# Nanobody swaps against a DUF5615 domain-containing protein

Target, the DUF5615 domain-containing protein: MKFLLDANLSPETADFLRRLFFDAKSLIEMGLGGLDDEEVIRLARKEGRAVITFDLDFGEIFYFSDPRQRGGAIVLRLEDQRVENVNAVLEAFLDRWKSKKNLKTLGRKLIILEQDRFRIIS

Starting nanobody (both chains numbered sequentially): QVQLVETGGGLVQAGGSLRLSCATSGFTFSINLMGWYRQAPGKERELVASIMTGGSTNYADSVKGRFTISRDNAKNTISLEMNSLKPDDTAVYYCNILGYGGKPSDNWGQGTQVTVSS

Computed backbone of the complex, before any changes:
Amino acid sequence: MKFLLDANLSPETADFLRRLFFDAKSLIEMGLGGLDDEEVIRLARKEGRAVITFDLDFGEIFYFSDPRQRGGAIVLRLEDQRVENVNAVLEAFLDRWKSKKNLKTLGRKLIILEQDRFRIIS
Amino acid sequence: QVQLVETGGGLVQAGGSLRLSCATSGFTFSINLMGWYRQAPGKERELVASIMTGGSTNYADSVKGRFTISRDNAKNTISLEMNSLKPDDTAVYYCNILGYGGKPSDNWGQGTQVTVSS
Repeated sequence: MKFLLDANLSPETADFLRRLFFDAKSLIEMGLGGLDDEEVIRLARKEGRAVITFDLDFGEIFYFSDPRQRGGAIVLRLEDQRVENVNAVLEAFLDRWKSKKNLKTLGRKLIILEQDRFRIIS
Repeated sequence: QVQLVETGGGLVQAGGSLRLSCATSGFTFSINLMGWYRQAPGKERELVASIMTGGSTNYADSVKGRFTISRDNAKNTISLEMNSLKPDDTAVYYCNILGYGGKPSDNWGQGTQVTVSS
């Protein structure tokens, strides 16, 4: 499973996901924090990466903008956006998903991820 | 106060198996992600396996299918079953806490030497 972290997430979250052996890149680490939405979408699709973002509008645009090549998105809806909480929420979600579902299907889903629950918009 | 004690290393022929164990104390084991690291001579310490709080496991590509990490929350231990060992697996093996927003704990144990002869 491959991830691209939007510029509104800390690079420390990409480091965390890599310590869980996910292939994760951060726009901030790549020096690409200034890319516009279309450029980010093209990059994520070119590399086959699901996007992680706090921005629901961007996540929806990425998921719905090309029905022939739908990309996966995880949109975080959290009051506590400290890196440790973000990482704990992502770990808990990925732990449950890995245990019960095929991680490949995550790459084609729009997930709204909250503190203690998630919703799939398929 | 974090203590990590690795055991189970040794000398083994290529293709052989070993089971490493890590006894932990000084922290709340059940709520922490844990991992096994290794360090070969002249190389940086690298994470090879991790286990999430709910029991899901993750592996580096170099060990996937050969190594199995497990945890026992009742005994505050983690283990690493290593099968089909290769000379490239030769290293000192360490366990540690992964942490959510930071680096592994600064409290490393002595490690346990694994040597795989060809």

Structures and binding changes here are computed, with each predicted interface scored and nothing tested in the lab.

## Trial 1: asparagine 58 to leucine, glycine 99 to threonine, proline 104 to glutamine

Q: The binder's Asn58, in CDR2, rests on the target's Leu20 and Phe21 and hydrogen-bonds to Lys98. In CDR3, Gly99 grazes the target's Phe16, and Pro104 makes no steady contact. What do these swaps do?

A: The predicted effect is positive, and all three are kept. Leu58 lies against Leu20, Phe22 and Lys98, plausibly suiting their nonpolar surfaces. Thr99 makes a backbone hydrogen bond to the target's Arg19, which Gln104 brushes. No swap can be credited separately.

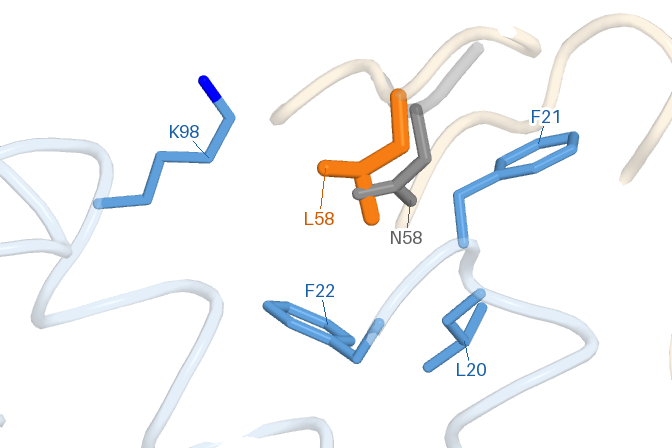
Asparagine 58 to leucine near Leu20, Phe21, Phe22 and Lys98, with the old side chain gray, the new one orange and target residues blue. Dashes in these pictures mark polar contacts in a single prediction; the text counts only contacts that most of the models share.

## Trial 2: methionine 52 to isoleucine

Q: Met52, in CDR2, leans on the target's Glu91 and Asp95. How does isoleucine compare?

A: It is predicted to impair binding greatly, and no reliable complex emerges. Isoleucine branches near the backbone and may lack the reach and flexibility needed against this helix.

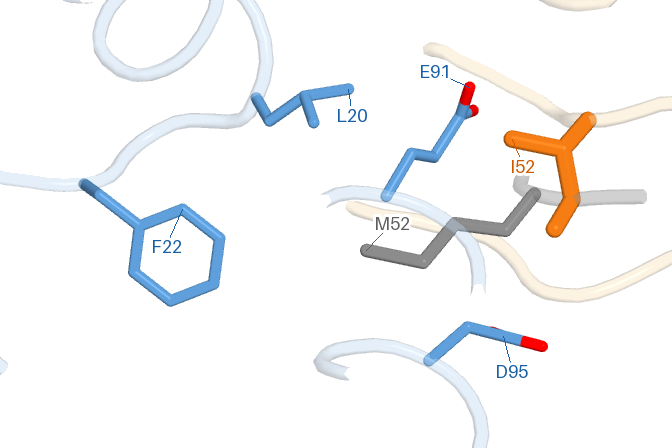
Methionine 52 to isoleucine near the target's Leu20, Phe22, Glu91 and Asp95.

## Trial 3: leucine 33 to tyrosine

Q: Leu33, in CDR1, sits against the target's Phe16 and Glu91. What happens with an aromatic ring here?

A: The variant is far inferior by the score, and its placement is uncertain. Tyrosine may be too bulky for the space.

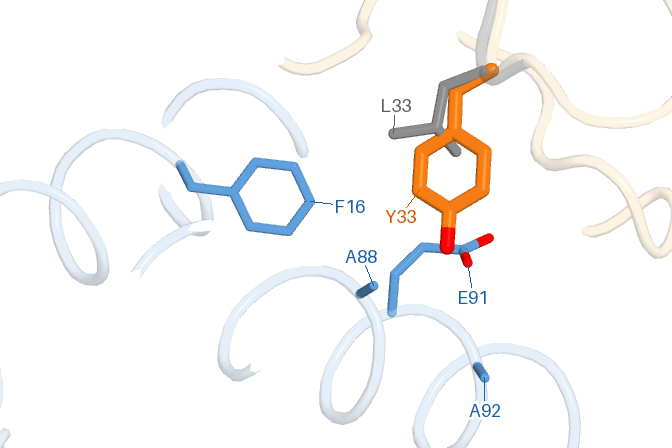
Leucine 33 to tyrosine, overlaid on the earlier pose, near the target's Phe16 and Glu91.

## Trial 4: serine 56 to glycine, leucine 58 to asparagine, threonine 99 to glycine

Q: Ser56, in CDR2, hydrogen-bonds to the target's Asp95 and touches Lys98. Leu58 contacts Leu20, Phe22 and Lys98, while Thr99's backbone bonds to Arg19. How does this combination fare?

A: The predicted effect is negative. Gly56 keeps only a backbone bond to Asp95, Asn58 bonds to Lys98 but leaves Phe22, and Gly99 loses the Arg19 bond. Any of these losses could contribute.

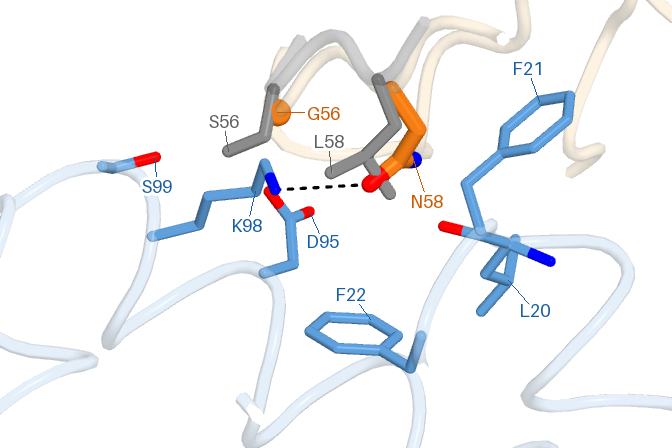
Leucine 58 to asparagine and serine 56 to glycine near the target's Leu20, Phe22, Asp95 and Lys98.

## Trial 5: glycine 55 to serine, tyrosine 59 to leucine, tyrosine 100 to leucine

Q: In CDR2, Gly55 skims the target's Asp95 and Tyr59 skims Phe21. Tyr100, in CDR3, spans Phe16, Glu84, Asn87, Ala88 and Glu91, hydrogen-bonding to Asn87 and Glu91. What follows from swapping them?

A: The set is predicted to impair binding. Ser55 and Leu59 remain marginal contacts. Leu100, shorter and without a hydroxyl, loses Glu84 and Glu91, a likely but unisolated cause.

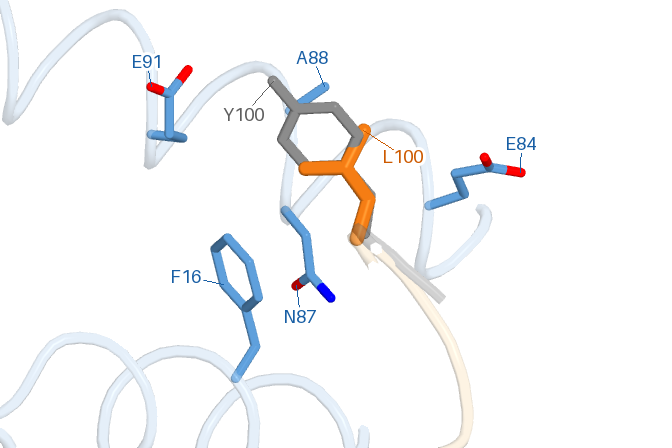
Tyrosine 100 to leucine near the target's Phe16, Glu84, Asn87 and Glu91.

## Trial 6: leucine 33 to phenylalanine, serine 56 to aspartate, glycine 102 to arginine

Q: Leu33 meets the target's Phe16 and Glu91, Ser56 bonds to Asp95, and CDR3's Gly102 lightly touches Arg19. What is the effect of adding a ring and two charges?

A: The predicted effect is strongly negative, with no dependable pose. Phe33 may crowd the interface, while Asp56 and Arg102 would each face a like charge.

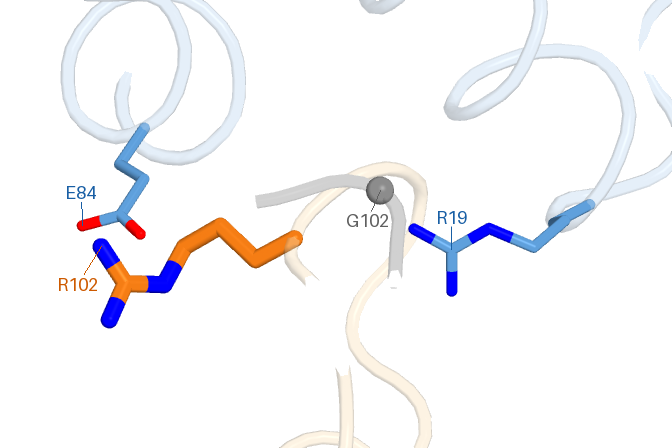
Glycine 102 to arginine, overlaid on the earlier pose, near the target's Arg19 and Glu84.

## Trial 7: methionine 52 to tyrosine, leucine 98 to aspartate, tyrosine 100 to asparagine

Q: Met52 and Tyr100 both contact the target's Glu91, and Tyr100 also covers Phe16. The binder's Leu98, in CDR3, grazes the target's Arg19 and Leu20. How do more polar replacements perform?

A: By the score they are far inferior, and the binder finds no convincing position. Added bulk at 52, a charge near Leu20 or the lost ring at 100 could each be responsible.

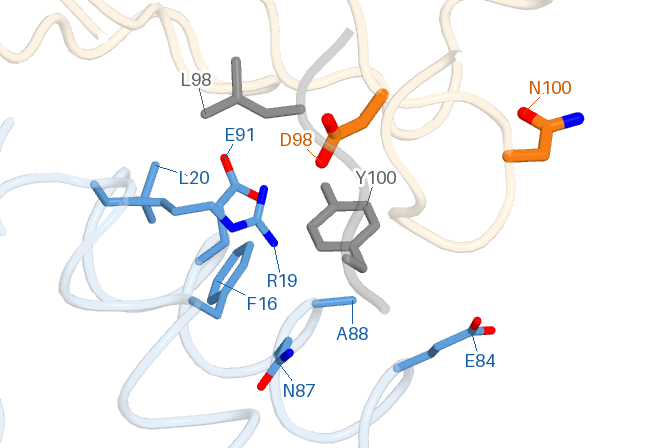
Tyrosine 100 to asparagine and leucine 98 to aspartate, overlaid on the earlier pose, near the target's Phe16, Arg19, Leu20 and Glu91.

## Trial 8: leucine 33 to proline

Q: Leu33 lies against the target's Phe16 and Glu91. What does proline do in its place?

A: It is predicted to improve binding and joins the best design so far. Pro33 keeps Phe16 but releases Glu91. In CDR2, Ser50 now reaches the target's Phe21, and Met52 reaches Leu20 and Phe22. A compact residue may let these neighbors settle closer, consistent with tyrosine's poor showing.

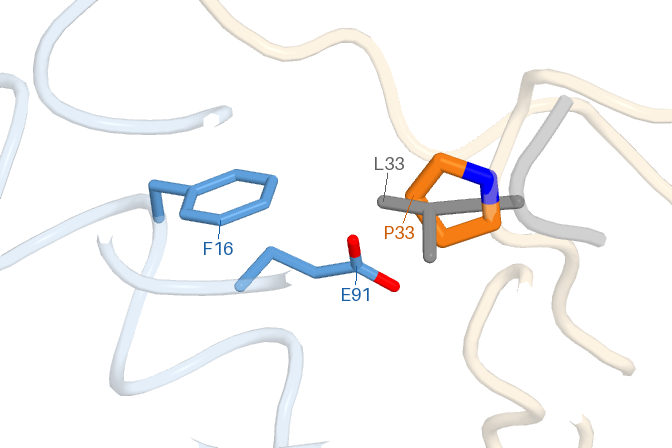
Leucine 33 to proline near the target's Phe16 and Glu91.

## Trial 9: leucine 98 to isoleucine

Q: The binder's Leu98 only brushes the target's Phe16, Arg19 and Leu20. Does its isomer behave differently?

A: The predicted effect is about neutral, so leucine stays. Ile98 and Pro33 gain contact with Leu20 as Met52 loses it, and Thr99 gains a hydrogen bond to Arg19. These shifts may cancel out.

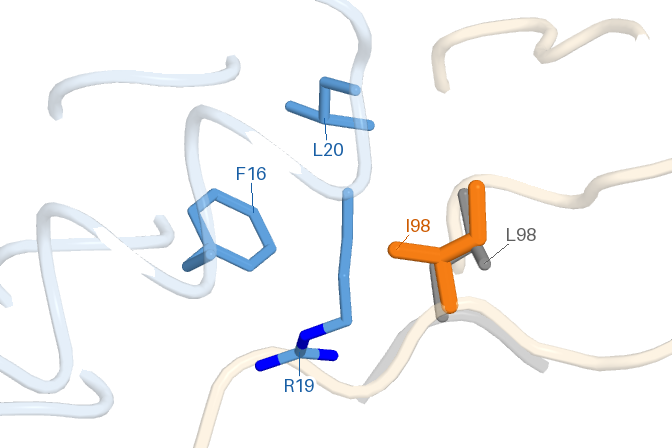
Leucine 98 to isoleucine near the target's Phe16, Arg19 and Leu20.

## Trial 10: glutamine 104 to proline

Q: Gln104 now hydrogen-bonds to the target's Arg19. What happens when the starting proline returns?

A: The swap is predicted to impair binding severely, leaving no trustworthy pose. Proline lacks glutamine's bonding amide and restricts the backbone. The starting design accommodates it, so the cost probably depends on the surrounding residues.

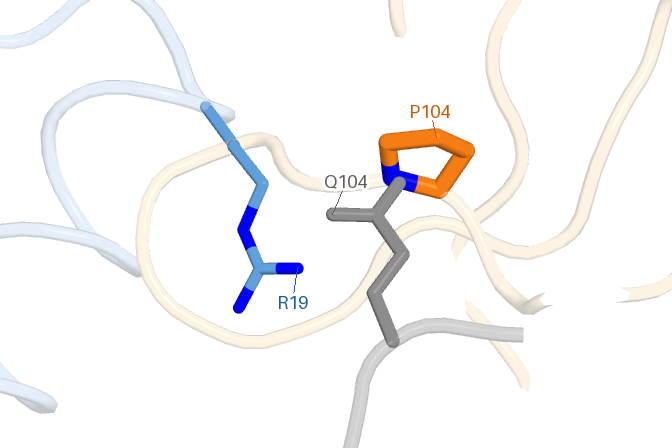
Glutamine 104 to proline, overlaid on the earlier pose, near the target's Arg19.

## Trial 11: methionine 52 to tryptophan

Q: Met52 now nestles among the target's Leu20, Phe22, Glu91, Leu94 and Asp95. How does a larger hydrophobic residue fare?

A: Tryptophan is far inferior by the score, with no well-defined complex. Together with the isoleucine result, this suggests that the site needs a slender, flexible chain.

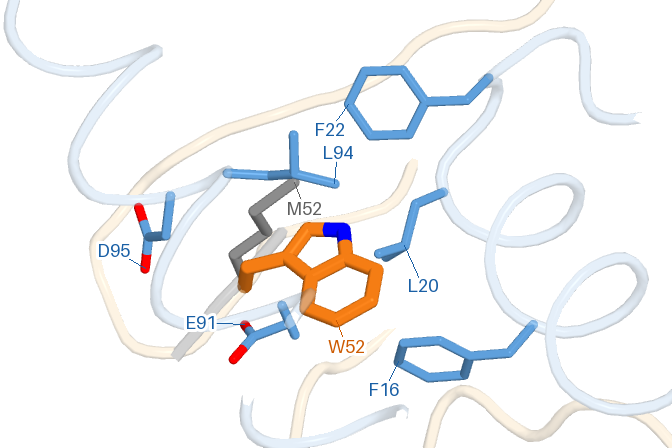
Methionine 52 to tryptophan, overlaid on the earlier pose, near the target's Leu20, Phe22, Leu94 and Asp95.

## Trial 12: threonine 57 to asparagine

Q: Thr57, in CDR2, makes only glancing contact with the target's Lys98. What does asparagine change?

A: The predicted effect is strongly positive, and Asn57 is carried forward. Its own contact is just as faint and does not explain the gain. Elsewhere, Pro33 reaches the target's Glu91, and the binder's Leu98 meets Phe16 and forms a backbone bond to Arg19, while Ser56 loosens its hold on Asp95. A shift in the loop may reseat the binder.

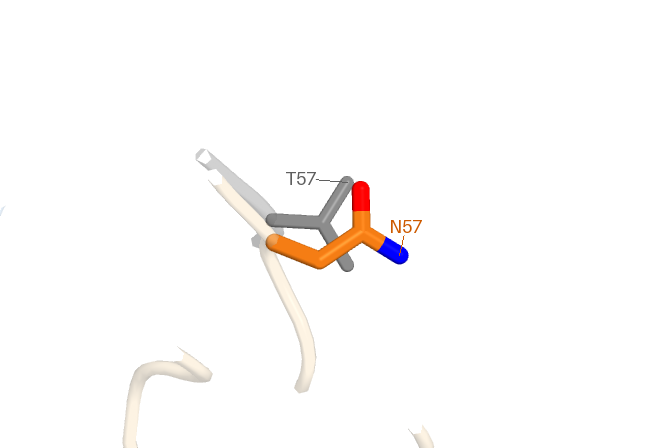
Threonine 57 to asparagine, with no target residue close enough to draw.

## Trial 13: asparagine 32 to serine

Q: Asn32, in CDR1, has no persistent contact with the target. Does swapping it matter?

A: Serine is predicted to impair binding greatly. It makes no steady contact either, but neighboring Pro33 loses the target's Phe16 and Glu91, and Ser50 loses its bond to Arg19's backbone. Ser56 regains bonds to Asp95, apparently without compensating. Asn32 may support the loop's shape.

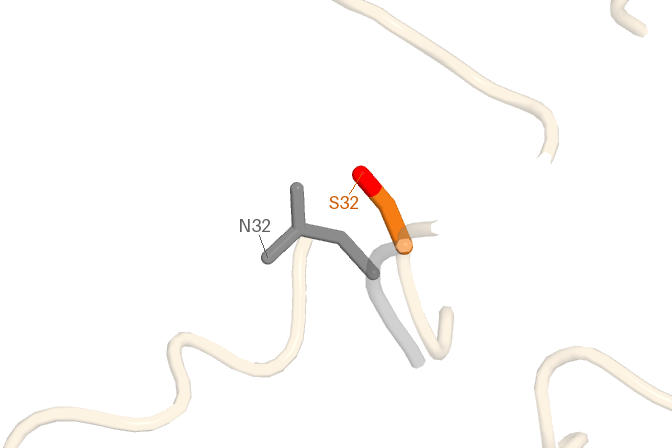
Asparagine 32 to serine, with no target residue close enough to draw.

## Trial 14: glycine 101 to glutamate

Q: Gly101, in CDR3, just grazes the target's Glu84. What does a charged side chain do here?

A: The predicted effect is strongly negative, and the pose becomes uncertain. Glutamate may repel Glu84, or the loop may need glycine's backbone freedom.

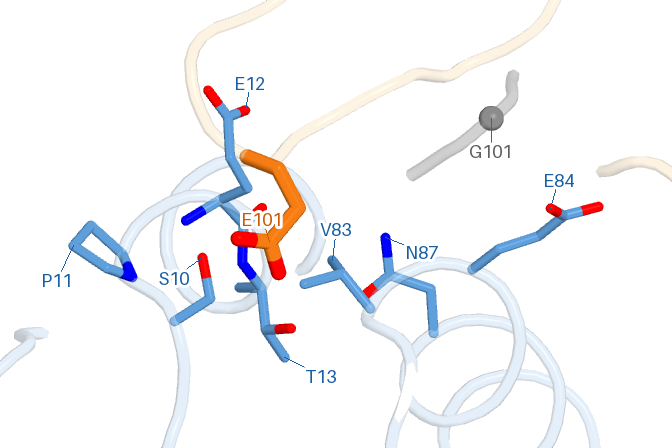
Glycine 101 to glutamate, overlaid on the earlier pose, near the target's Glu12, Glu84 and Asn87.

## Trial 15: glutamine 104 to tyrosine

Q: Gln104 both rests on and hydrogen-bonds to the target's Arg19. How does tyrosine compare?

A: By the score it is far inferior. Tyr104 lies against Arg19 without the hydrogen bond, and Ser50 loses its bond to that residue too, though Thr99 gains one. As with proline, the missing amide is a plausible cause.

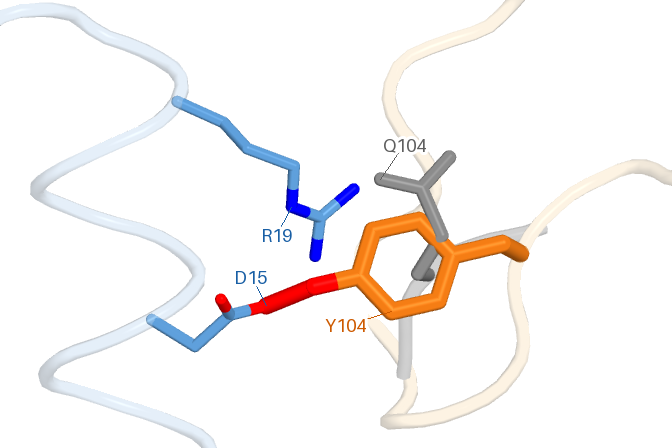
Glutamine 104 to tyrosine near the target's Asp15 and Arg19.

## Trial 16: leucine 58 to asparagine, threonine 99 to glycine, glutamine 104 to proline

Q: Leu58 now contacts the target's Phe21 and Lys98, Thr99 touches Phe16 and bonds to Asn87, and Gln104 holds Arg19. What does restoring the starting residues do?

A: It is predicted to impair binding substantially. Asn58 bonds to Lys98 and Leu20's backbone, and Gly99 bonds to Arg19 but leaves Phe16 and Asn87. Pro104 makes no lasting contact and, given trial 10, may account for much of the drop.

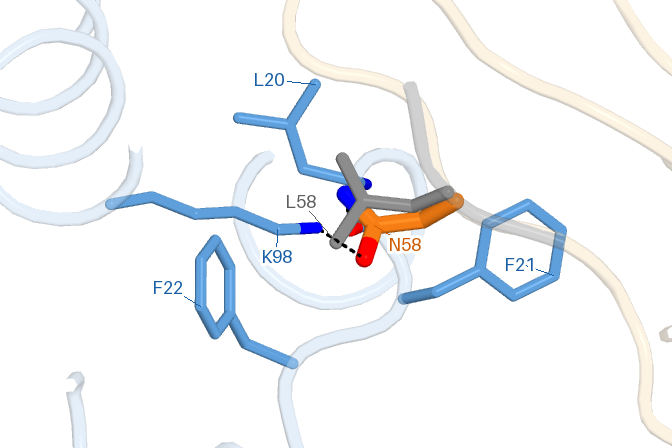
Leucine 58 to asparagine near the target's Leu20, Phe21, Phe22 and Lys98.

## Trial 17: threonine 53 to arginine, serine 56 to threonine, leucine 98 to valine

Q: In CDR2, Thr53 hydrogen-bonds to the target's Glu91 and Ser56 to Asp95. The binder's Leu98 contacts Phe16 and bonds to Arg19. How do these swaps fare together?

A: Their predicted effect is strongly negative. Arg53 forms a salt bridge with Glu91, Thr56 still bonds to Asp95, and Val98 touches Phe16 and Leu20. However, the Arg19 bonds from positions 50 and 98 disappear, Pro33 leaves Phe16, and Met52 leaves Leu20. These losses may outweigh the new charge pair.

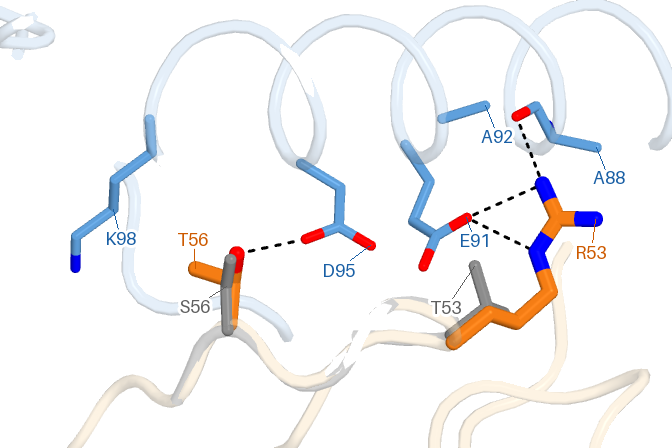
Threonine 53 to arginine and serine 56 to threonine near the target's Glu91, Asp95 and Lys98.

## Trial 18: methionine 52 to asparagine, glycine 54 to histidine, lysine 103 to histidine

Q: Met52 fills the site by the target's Leu20, Phe22 and Leu94. Gly54, in CDR2, makes a backbone bond to Asp95, and Lys103, in CDR3, touches Glu12. What results from replacing them?

A: The variant is far inferior by the score and cannot be placed reliably. Asn52 may underfill a nonpolar site, His54 may crowd the helix, and His103 would largely lose the charge facing Glu12.

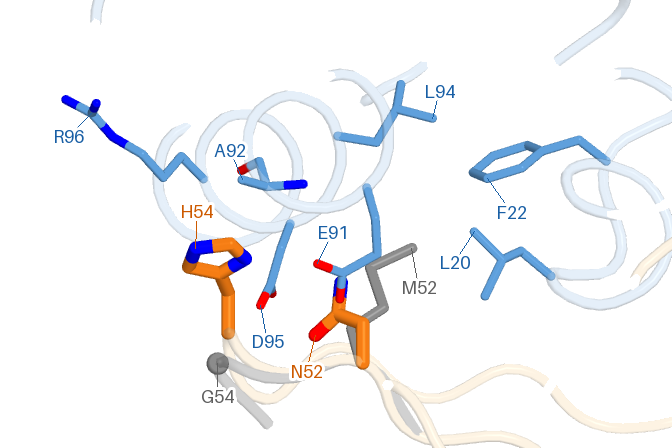
Methionine 52 to asparagine and glycine 54 to histidine, overlaid on the earlier pose, near the target's Leu20, Phe22, Leu94 and Asp95.

## The final design

The best design overall comes from trial 12 and carries Pro33, Asn57, Leu58, Thr99 and Gln104. It is far superior to the start by the score, with a confidently predicted interface.

Final sequence: QVQLVETGGGLVQAGGSLRLSCATSGFTFSINPMGWYRQAPGKERELVASIMTGGSNLYADSVKGRFTISRDNAKNTISLEMNSLKPDDTAVYYCNILTYGGKQSDNWGQGTQVTVSS

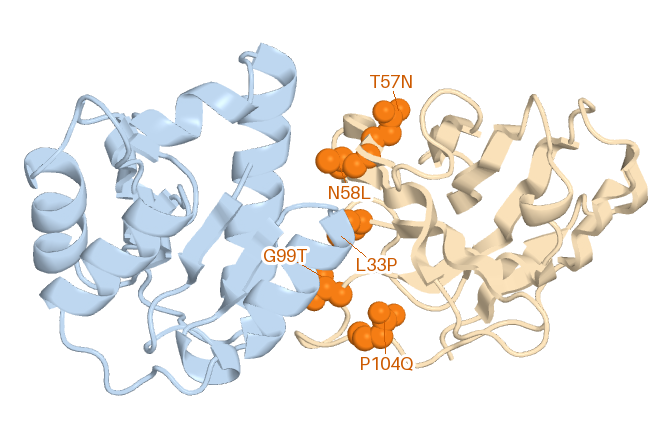
The final complex, with the target pale blue, the binder pale orange and side chains that differ from the start as orange spheres.

## What this target wants from a binder

The predictions favor close nonpolar packing over the target's Phe16, Leu20, Phe21, Phe22 and Leu94. On the binder, that means compact proline at 33, flexible methionine at 52, and leucine or isoleucine at 98, supported by Leu47, Leu58, Ala60 and Thr99.

Around this patch they favor neutral hydrogen-bonding groups. Gln104, Ser50 and the backbone of Leu98 engage the target's Arg19, Thr53 engages Glu91, Gly54 and Ser56 engage Asp95, and Thr99 and Gly102 engage Asn87. Asparagines at binder positions 32 and 57 are favored despite little direct contact, perhaps for loop shape.

The predictions argue against tyrosine at 33, branched or bulky residues at 52, glutamate at 101, and proline or tyrosine at 104. Combined swaps suggest, less firmly, keeping Tyr100 and avoiding like charges beside the target's Arg19 and Asp95.